Q: The target is a YopX protein domain-containing protein from Listeria booriae, or possibly one domain of it: MKTSEYEEIRKNEGDRYEFKYKGFDCKIIRIEPSTNGHLCGYVAIPWESKLHGISIPEIEGKYDIHTHGGITYAEFERDNQYWLGFDCAHAGDLIPTFKYFYNSGETYRDMEYVKKNLMLMVDSIIEVGVR

The starting binder is a nanobody: QVQLVESGGGLVQAGGSLTLSCVASGRTRYVEVIGWFRQAPGKEREFVAAIGLKVVGTNYADSVKGRFTISRDDAKNTVYLQMNSLKPEETAVYYCAAAHSYFLPPPEKRYHYWGQGTQVTVSS

Modelled complex:
Amino acid sequence: MKTSEYEEIRKNEGDRYEFKYKGFDCKIIRIEPSTNGHLCGYVAIPWESKLHGISIPEIEGKYDIHTHGGITYAEFERDNQYWLGFDCAHAGDLIPTFKYFYNSGETYRDMEYVKKNLMLMVDSIIEVGVR
Amino acid sequence: QVQLVESGGGLVQAGGSLTLSCVASGRTRYVEVIGWFRQAPGKEREFVAAIGLKVVGTNYADSVKGRFTISRDDAKNTVYLQMNSLKPEETAVYYCAAAHSYFLPPPEKRYHYWGQGTQVTVSS
Repeated sequence: MKTSEYEEIRKNEGDRYEFKYKGFDCKIIRIEPSTNGHLCGYVAIPWESKLHGISIPEIEGKYDIHTHGGITYAEFERDNQYWLGFDCAHAGDLIPTFKYFYNSGETYRDMEYVKKNLMLMVDSIIEVGVR
Repeated sequence: QVQLVESGGGLVQAGGSLTLSCVASGRTRYVEVIGWFRQAPGKEREFVAAIGLKVVGTNYADSVKGRFTISRDDAKNTVYLQMNSLKPEETAVYYCAAAHSYFLPPPEKRYHYWGQGTQVTVSS
């Protein structure tokens, strides 16, 4: 991606977006904008959810959770919430600052794409249920 | 869930060769990198080599460059580690690990699935 194209994308969609969907806290964060620049999506898992506090292999082994490219983040954060997340740095994804991807046909995953996939992820988390 | 099974370990004389195999099964559609790690008794686990499954490329620890070769056979869902000119200090349990990240090599924390390991013993 050309530097000017990347700068315009950042100006239009920003580096951080937070929203609620069906009572779930969601956030989208641009990772290291000067050296990477891909987006990641995160959802906070309520204490009562079966997914709360369990590892990525356990989640993926027991449940069918919608993501982009698999779950790649599962951490307790300083807000004492358990967050699950996915990144947009998989095969087929364009990382805006990487020259390796120039003319390779990869797709930039924008804020709208990540938001839609987080909403589907929340829907699949709801289907798993509570304890 | 991704399952990884290592094989091919054993006893070999210093200067000898071994080929390790890592067979992947289960929900492998998100696996983008297979790596090899090793752990000697009383030492921390260390990176050996990694291969991209969706992005072409390999990466090696400096200590094994030129002696070890990582390769893949997609039809068999298998990754191989050819180890030549083995040294006694390379005695360790060798682990296969899978990552969802296409970075090559991913940081060790990005490998969420690990095999049980295969013992390699290099006698002097």

How does it sit on the target?

A: Both structures and outcomes here come from computation, not experiment. Numbering is sequential along each chain, with no antibody scheme.

The binder's CDR3 loop supplies most of the contact. Its Tyr102 and Phe103 rest on a largely hydrophobic patch around target Ala89 and Ile95, while its His112 and Tyr113 meet the helix carrying target Ile56, Pro57 and Glu60. CDR1 reaches that helix and nearby loops, and CDR2 touches target Ala91.

Q: The first trial is Y102H+R110D. Binder Tyr102 touches target Ala89, His90, Ile95 and Phe101, and binder Arg110 forms a salt bridge with target Asp87. What is the impact on binding strength?

A: Predicted strength decreases, and no reliable pose emerges. Histidine may suit the hydrophobic patch less well, and aspartate may repel target Asp87. The starting design stays the baseline, the best so far, on which each trial builds.

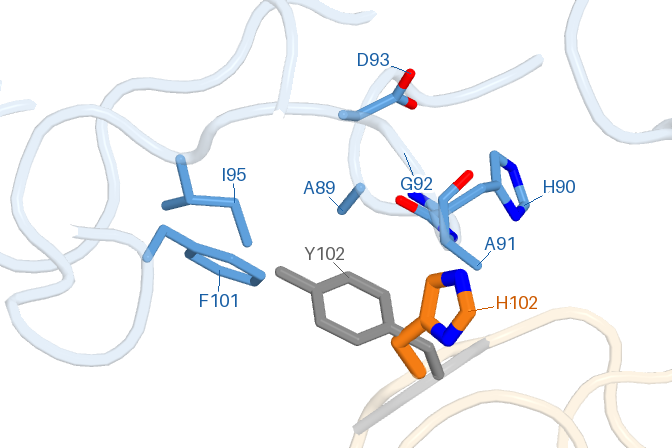
Y102H overlaid on the earlier pose near target Ala89, His90 and Ile95, with the old side chain gray, the new one orange and target residues blue. Here and below, any dashes link polar atoms that lie close in one sampled model; the discussion ignores those that don't recur across predictions.

Q: Binder His112 lies against target Ile56, while binder Tyr113 touches target Pro57 and hydrogen-bonds to Glu60. Will H112L+Y113I let the binder engage more strongly?

A: No, less strongly in the prediction, with its placement uncertain. Aliphatic side chains probably cannot replace the rings' flat surfaces or tyrosine's hydroxyl.

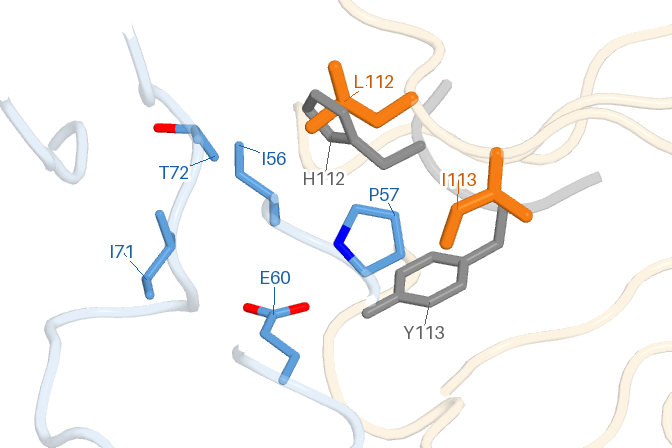
H112L+Y113I beside target Ile56, Pro57 and Glu60.

Q: Binder Val56 makes no lasting contact, and binder Tyr102 sits on the hydrophobic patch. Is binding enhanced by V56D+Y102F?

A: Yes, predicted binding is enhanced, and this becomes the baseline. Binder Phe102 touches target Ala89, His90, Ile95 and now Phe98 instead of Phe101, while binder Asp56 has no steady partner. Binder Arg27 gains a salt bridge to target Asp64, and binder Val55 reaches target Ala91. Dropping the hydroxyl plausibly suits the nonpolar surroundings, though neither mutation is tested alone.

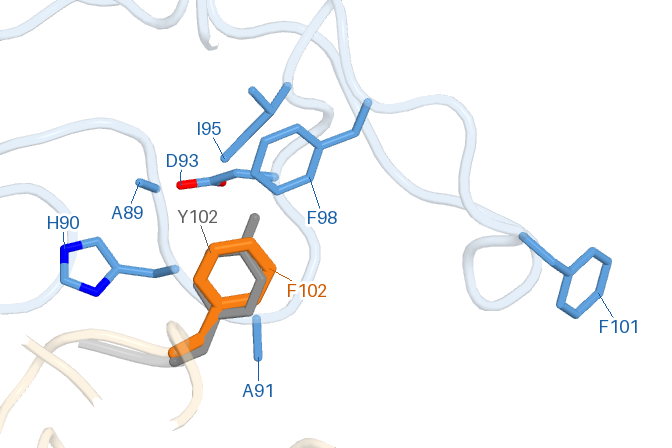
Y102F among target Ala89, His90, Ile95 and Phe98.

Q: Binder His100 hydrogen-bonds to the backbone of target Ile71 and, through its own backbone, to target His90. Binder Pro107 has no steady contact. Is the binder worse than the baseline after H100N+P107L?

A: No, it is predicted to bind far better, and both mutations carry forward. Binder Asn100 keeps both bonds. Binder Ser101 gains a hydrogen bond to target Asp87, and binder Phe102 and Phe103 reach target Phe101 and His38, respectively. The binder loses its Arg27 salt bridge, its Glu32 hydrogen bond to target His90 and its Phe103 contact with target Ile95. The smaller asparagine may let CDR3 settle closer, or removing proline may relax the loop.

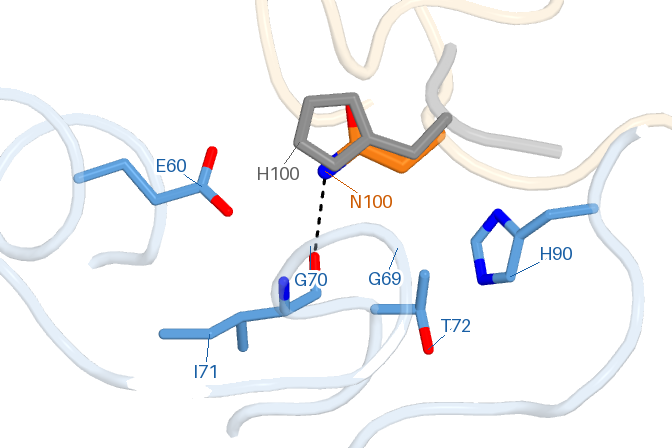
H100N near target Glu60, Ile71 and His90.

Q: Binder Glu32 touches target His90 and hydrogen-bonds to the backbone of Ala91. Binder Phe102 covers the patch and shares a backbone hydrogen bond with target Ala89. How does E32N+F102R affect binding strength?

A: Computed strength decreases sharply, leaving no dependable pose. Burying arginine's charge in the patch is probably costly, and the shorter asparagine may miss target Ala91.

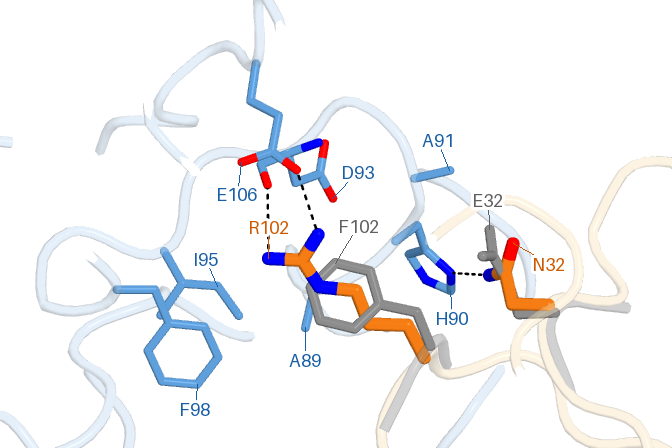
E32N+F102R beside target Ala89, His90, Ala91 and Ile95.

Q: E32G+F103M changes binder Glu32, next to target His90 and Ala91, and binder Phe103, which touches target His38, Ala89 and Phe98. Will the binder engage more strongly?

A: No, it is expected to engage far less strongly, and its pose is unresolved. Glycine removes a contacting side chain and methionine replaces a rigid ring with a flexible chain, so either could be responsible.

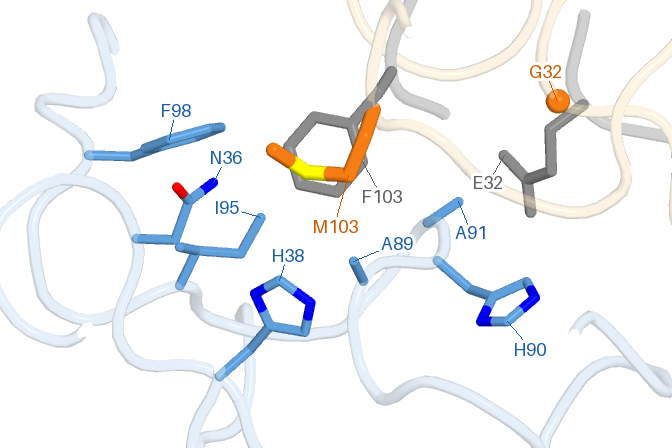
E32G+F103M near target His38, Ala89, His90 and Phe98.

Q: Binder Arg27 hydrogen-bonds to the backbone of target Glu60, and binder Tyr30 lies over target Gly69 and Gly70. Does R27K+Y30T enhance binding?

A: No, modelled binding is greatly diminished. Binder Lys27 only grazes target Glu60 and Gly61, while binder Thr30 still meets both glycines. The lost hydrogen bond may matter, and threonine may cover their exposed backbone less well than a ring.

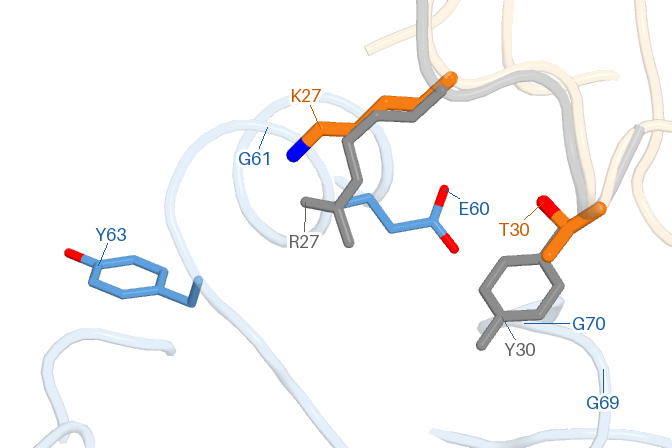
R27K+Y30T beside target Glu60, Gly61, Gly69 and Gly70.

Q: Binder Phe102 occupies the patch, and binder Tyr113 contacts target Pro57 and Glu60. Is the binder worse after F102I+Y113R?

A: Yes, it is predicted to bind far worse, and the pose shifts. Binder Ile102 keeps the backbone bond and stays on the patch, but binder Arg113 finds no steady partner. Although binder Val55 reaches target Phe101, binder Asn100 loses target Ile71, and binder Phe103 leaves target Ala89 and Phe98. Losing tyrosine's hold on the helix may unseat the loop, though isoleucine could contribute.

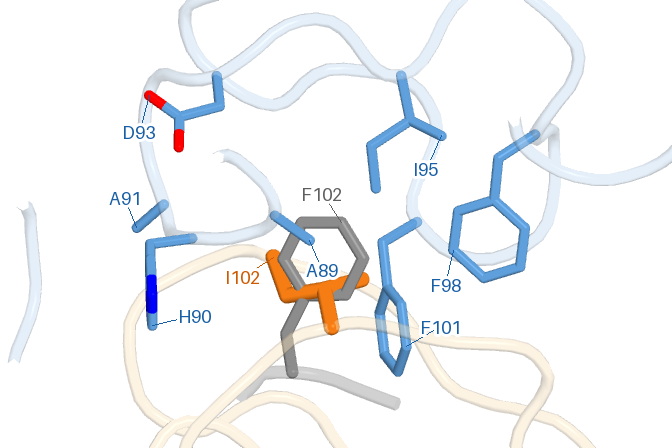
F102I among target Ala89, Ile95, Phe98 and Phe101.

Q: Binder Asn100 hydrogen-bonds to target Ile71 and His90, and binder Ser101 to target Asp87. What does N100R+S101L do to binding strength?

A: Predicted strength decreases steeply, with no trustworthy placement. Arginine is probably too long for this site, and leucine has no hydroxyl to offer target Asp87.

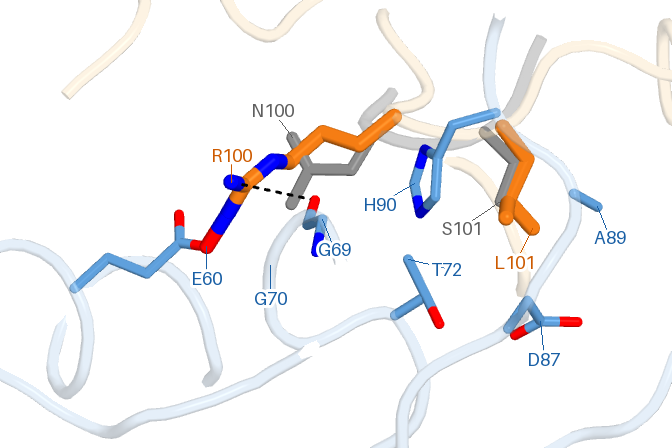
N100R+S101L near target Glu60, Asp87 and His90.

Q: Binder Tyr30 covers the target's glycine pair, while binder His112 touches target Ile56 and hydrogen-bonds to the backbone of Thr72. Will Y30L+H112Q make the binder engage more strongly?

A: No, far less strongly by computation, and the pose is uncertain. Both positions lose a flat ring, which may spoil the fit even though glutamine can still form hydrogen bonds.

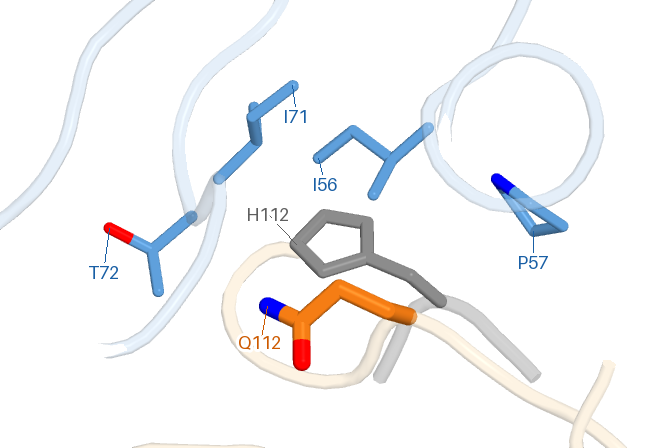
H112Q beside target Ile56, Pro57 and Thr72.

Q: Y30I+N100L replaces binder Tyr30, on those glycines, and binder Asn100, bonded to target Ile71 and His90. Is binding enhanced?

A: No, expected binding is much diminished, without a clear pose. Leucine's side chain cannot hydrogen-bond to the target backbone, and branched isoleucine may sit awkwardly on the glycines.

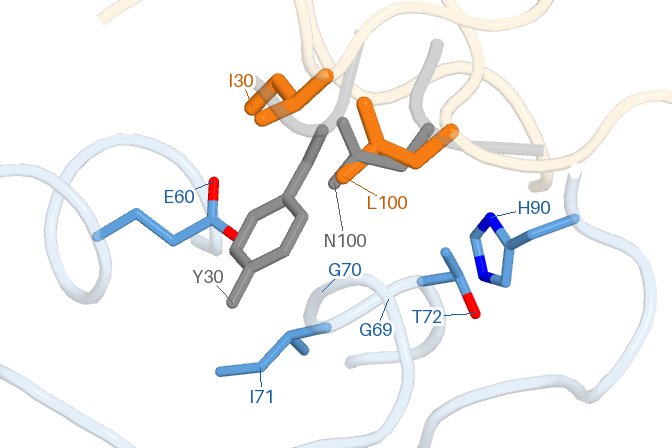
Y30I+N100L near target Gly69, Gly70 and Ile71.

Q: Binder Ser101 bonds to target Asp87, and binder Tyr113 meets target Pro57 and Glu60. Does S101W+Y113L leave a worse binder than the baseline?

A: Yes, predicted binding is far worse, and the binder cannot be placed reliably. Both mutations remove a hydroxyl paired with an acidic target residue, and tryptophan may also crowd the interface.

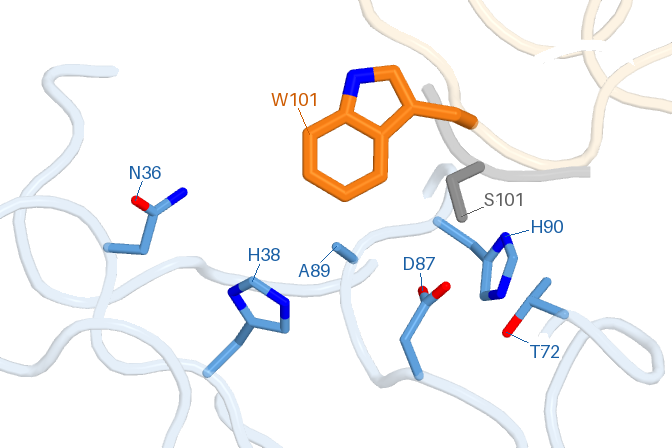
S101W beside target His38, Thr72 and Asp87.

Q: Binder Asn100 bonds to the backbone of target Ile71, and binder Phe102 to that of target Ala89. What is the impact of N100D+F102P?

A: Computed binding strength decreases greatly, with no convincing pose. Lost hydrogen-bond donors are a likely cause, since aspartate lacks asparagine's side-chain NH2 and proline has no backbone NH. The aromatic ring is gone too.

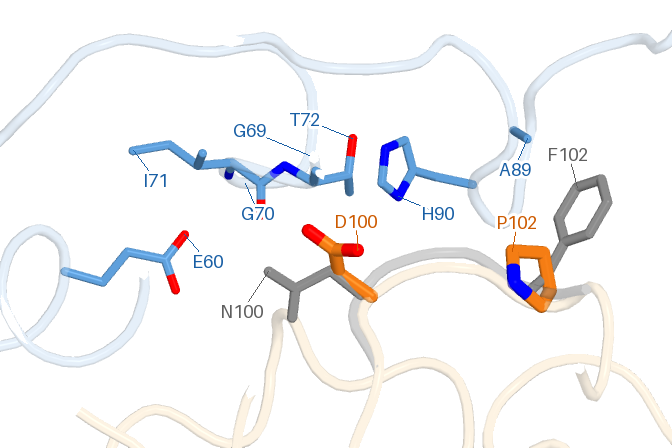
N100D+F102P overlaid on the earlier pose near target Glu60, Ile71, Ala89 and His90.

Q: Binder Tyr30 rests on target Gly69 and Gly70, and binder Pro105 has no lasting contact. Will Y30H+P105F let the binder engage more strongly?

A: Yes, more strongly in the prediction, making this the baseline. Binder His30 stays on both glycines, and binder Phe105 has no steady partner. Histidine preserves a flat ring, but the contacts do not explain the gain or show which mutation supplies it.

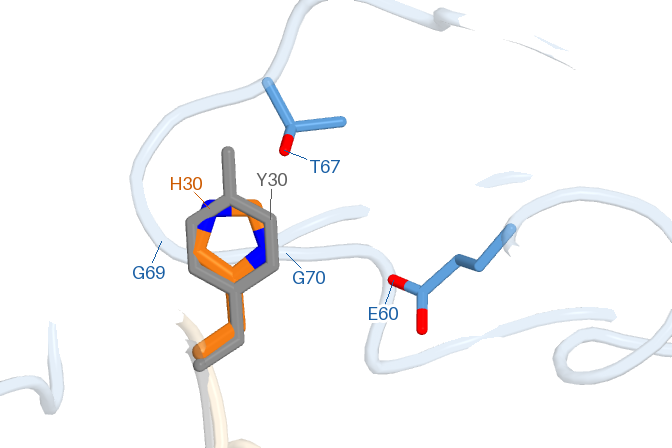
Y30H beside target Gly69 and Gly70.

Q: Binder Arg27 bonds to the backbone of target Glu60, and binder Ser101 to target Asp87. Is binding enhanced by R27S+S101V?

A: No, predicted binding is severely diminished, and the pose is in doubt. Serine is probably too short to replace arginine, and valine cannot supply the hydroxyl for target Asp87.

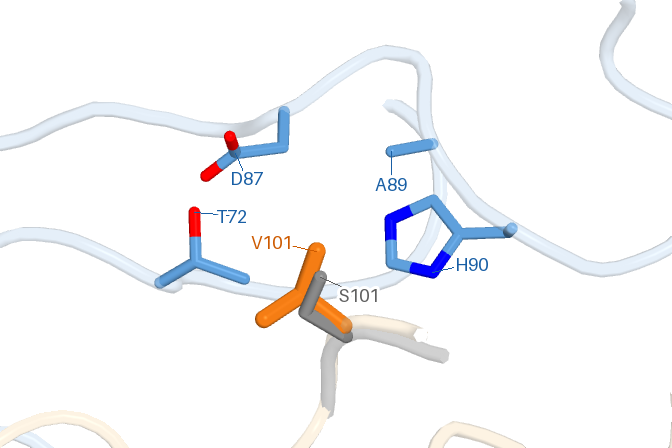
S101V near target Thr72, Asp87 and Ala89.

Q: Which design comes out best overall?

A: The one carrying Y30H+V56D+H100N+Y102F+P105F+P107L. It is predicted to bind far better than the start, with moderate confidence in its modelled interface: QVQLVESGGGLVQAGGSLTLSCVASGRTRHVEVIGWFRQAPGKEREFVAAIGLKVDGTNYADSVKGRFTISRDDAKNTVYLQMNSLKPEETAVYYCAAANSFFLFPLEKRYHYWGQGTQVTVSS

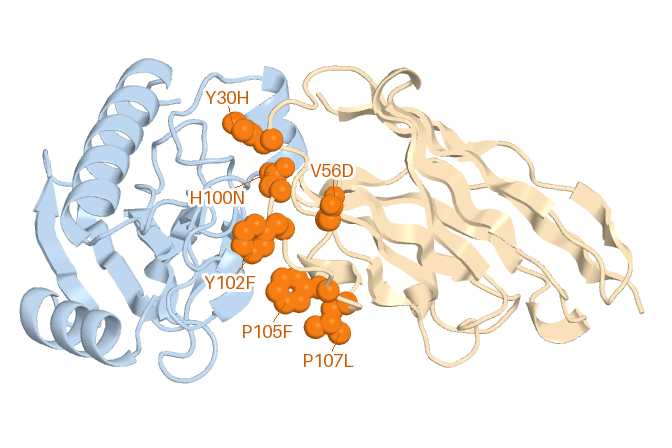
The final complex, with the target pale blue, the binder pale orange and side chains that differ from the start as orange spheres.

Q: What does this target want from a binder?

A: The predictions favor a CDR3 with small polar residues followed by aromatic ones. Binder Asn100 hydrogen-bonds to target Glu60, Ile71 and His90, and binder Ser101 to target Asp87. Binder Phe102 and Phe103 together cover the patch around target Ala89, Ile95 and Phe98.

Around that core, they favor the rings of binder His112 and Tyr113 against the target helix, and a flat ring at binder position 30 over the glycines. Long polar side chains, binder Arg27 and Glu32, reach the target backbone. Binder Asp56, Phe105 and Leu107 make no steady contact, so their value is unclear.

Because the mutations come in pairs, each preference is an inference. Still, the predictions argue against bulky or nonpolar replacements at binder positions 100 and 101, charge at 100 or 102, proline at 102, shortening 27 or 32, and trading the contacting rings for nonaromatic side chains.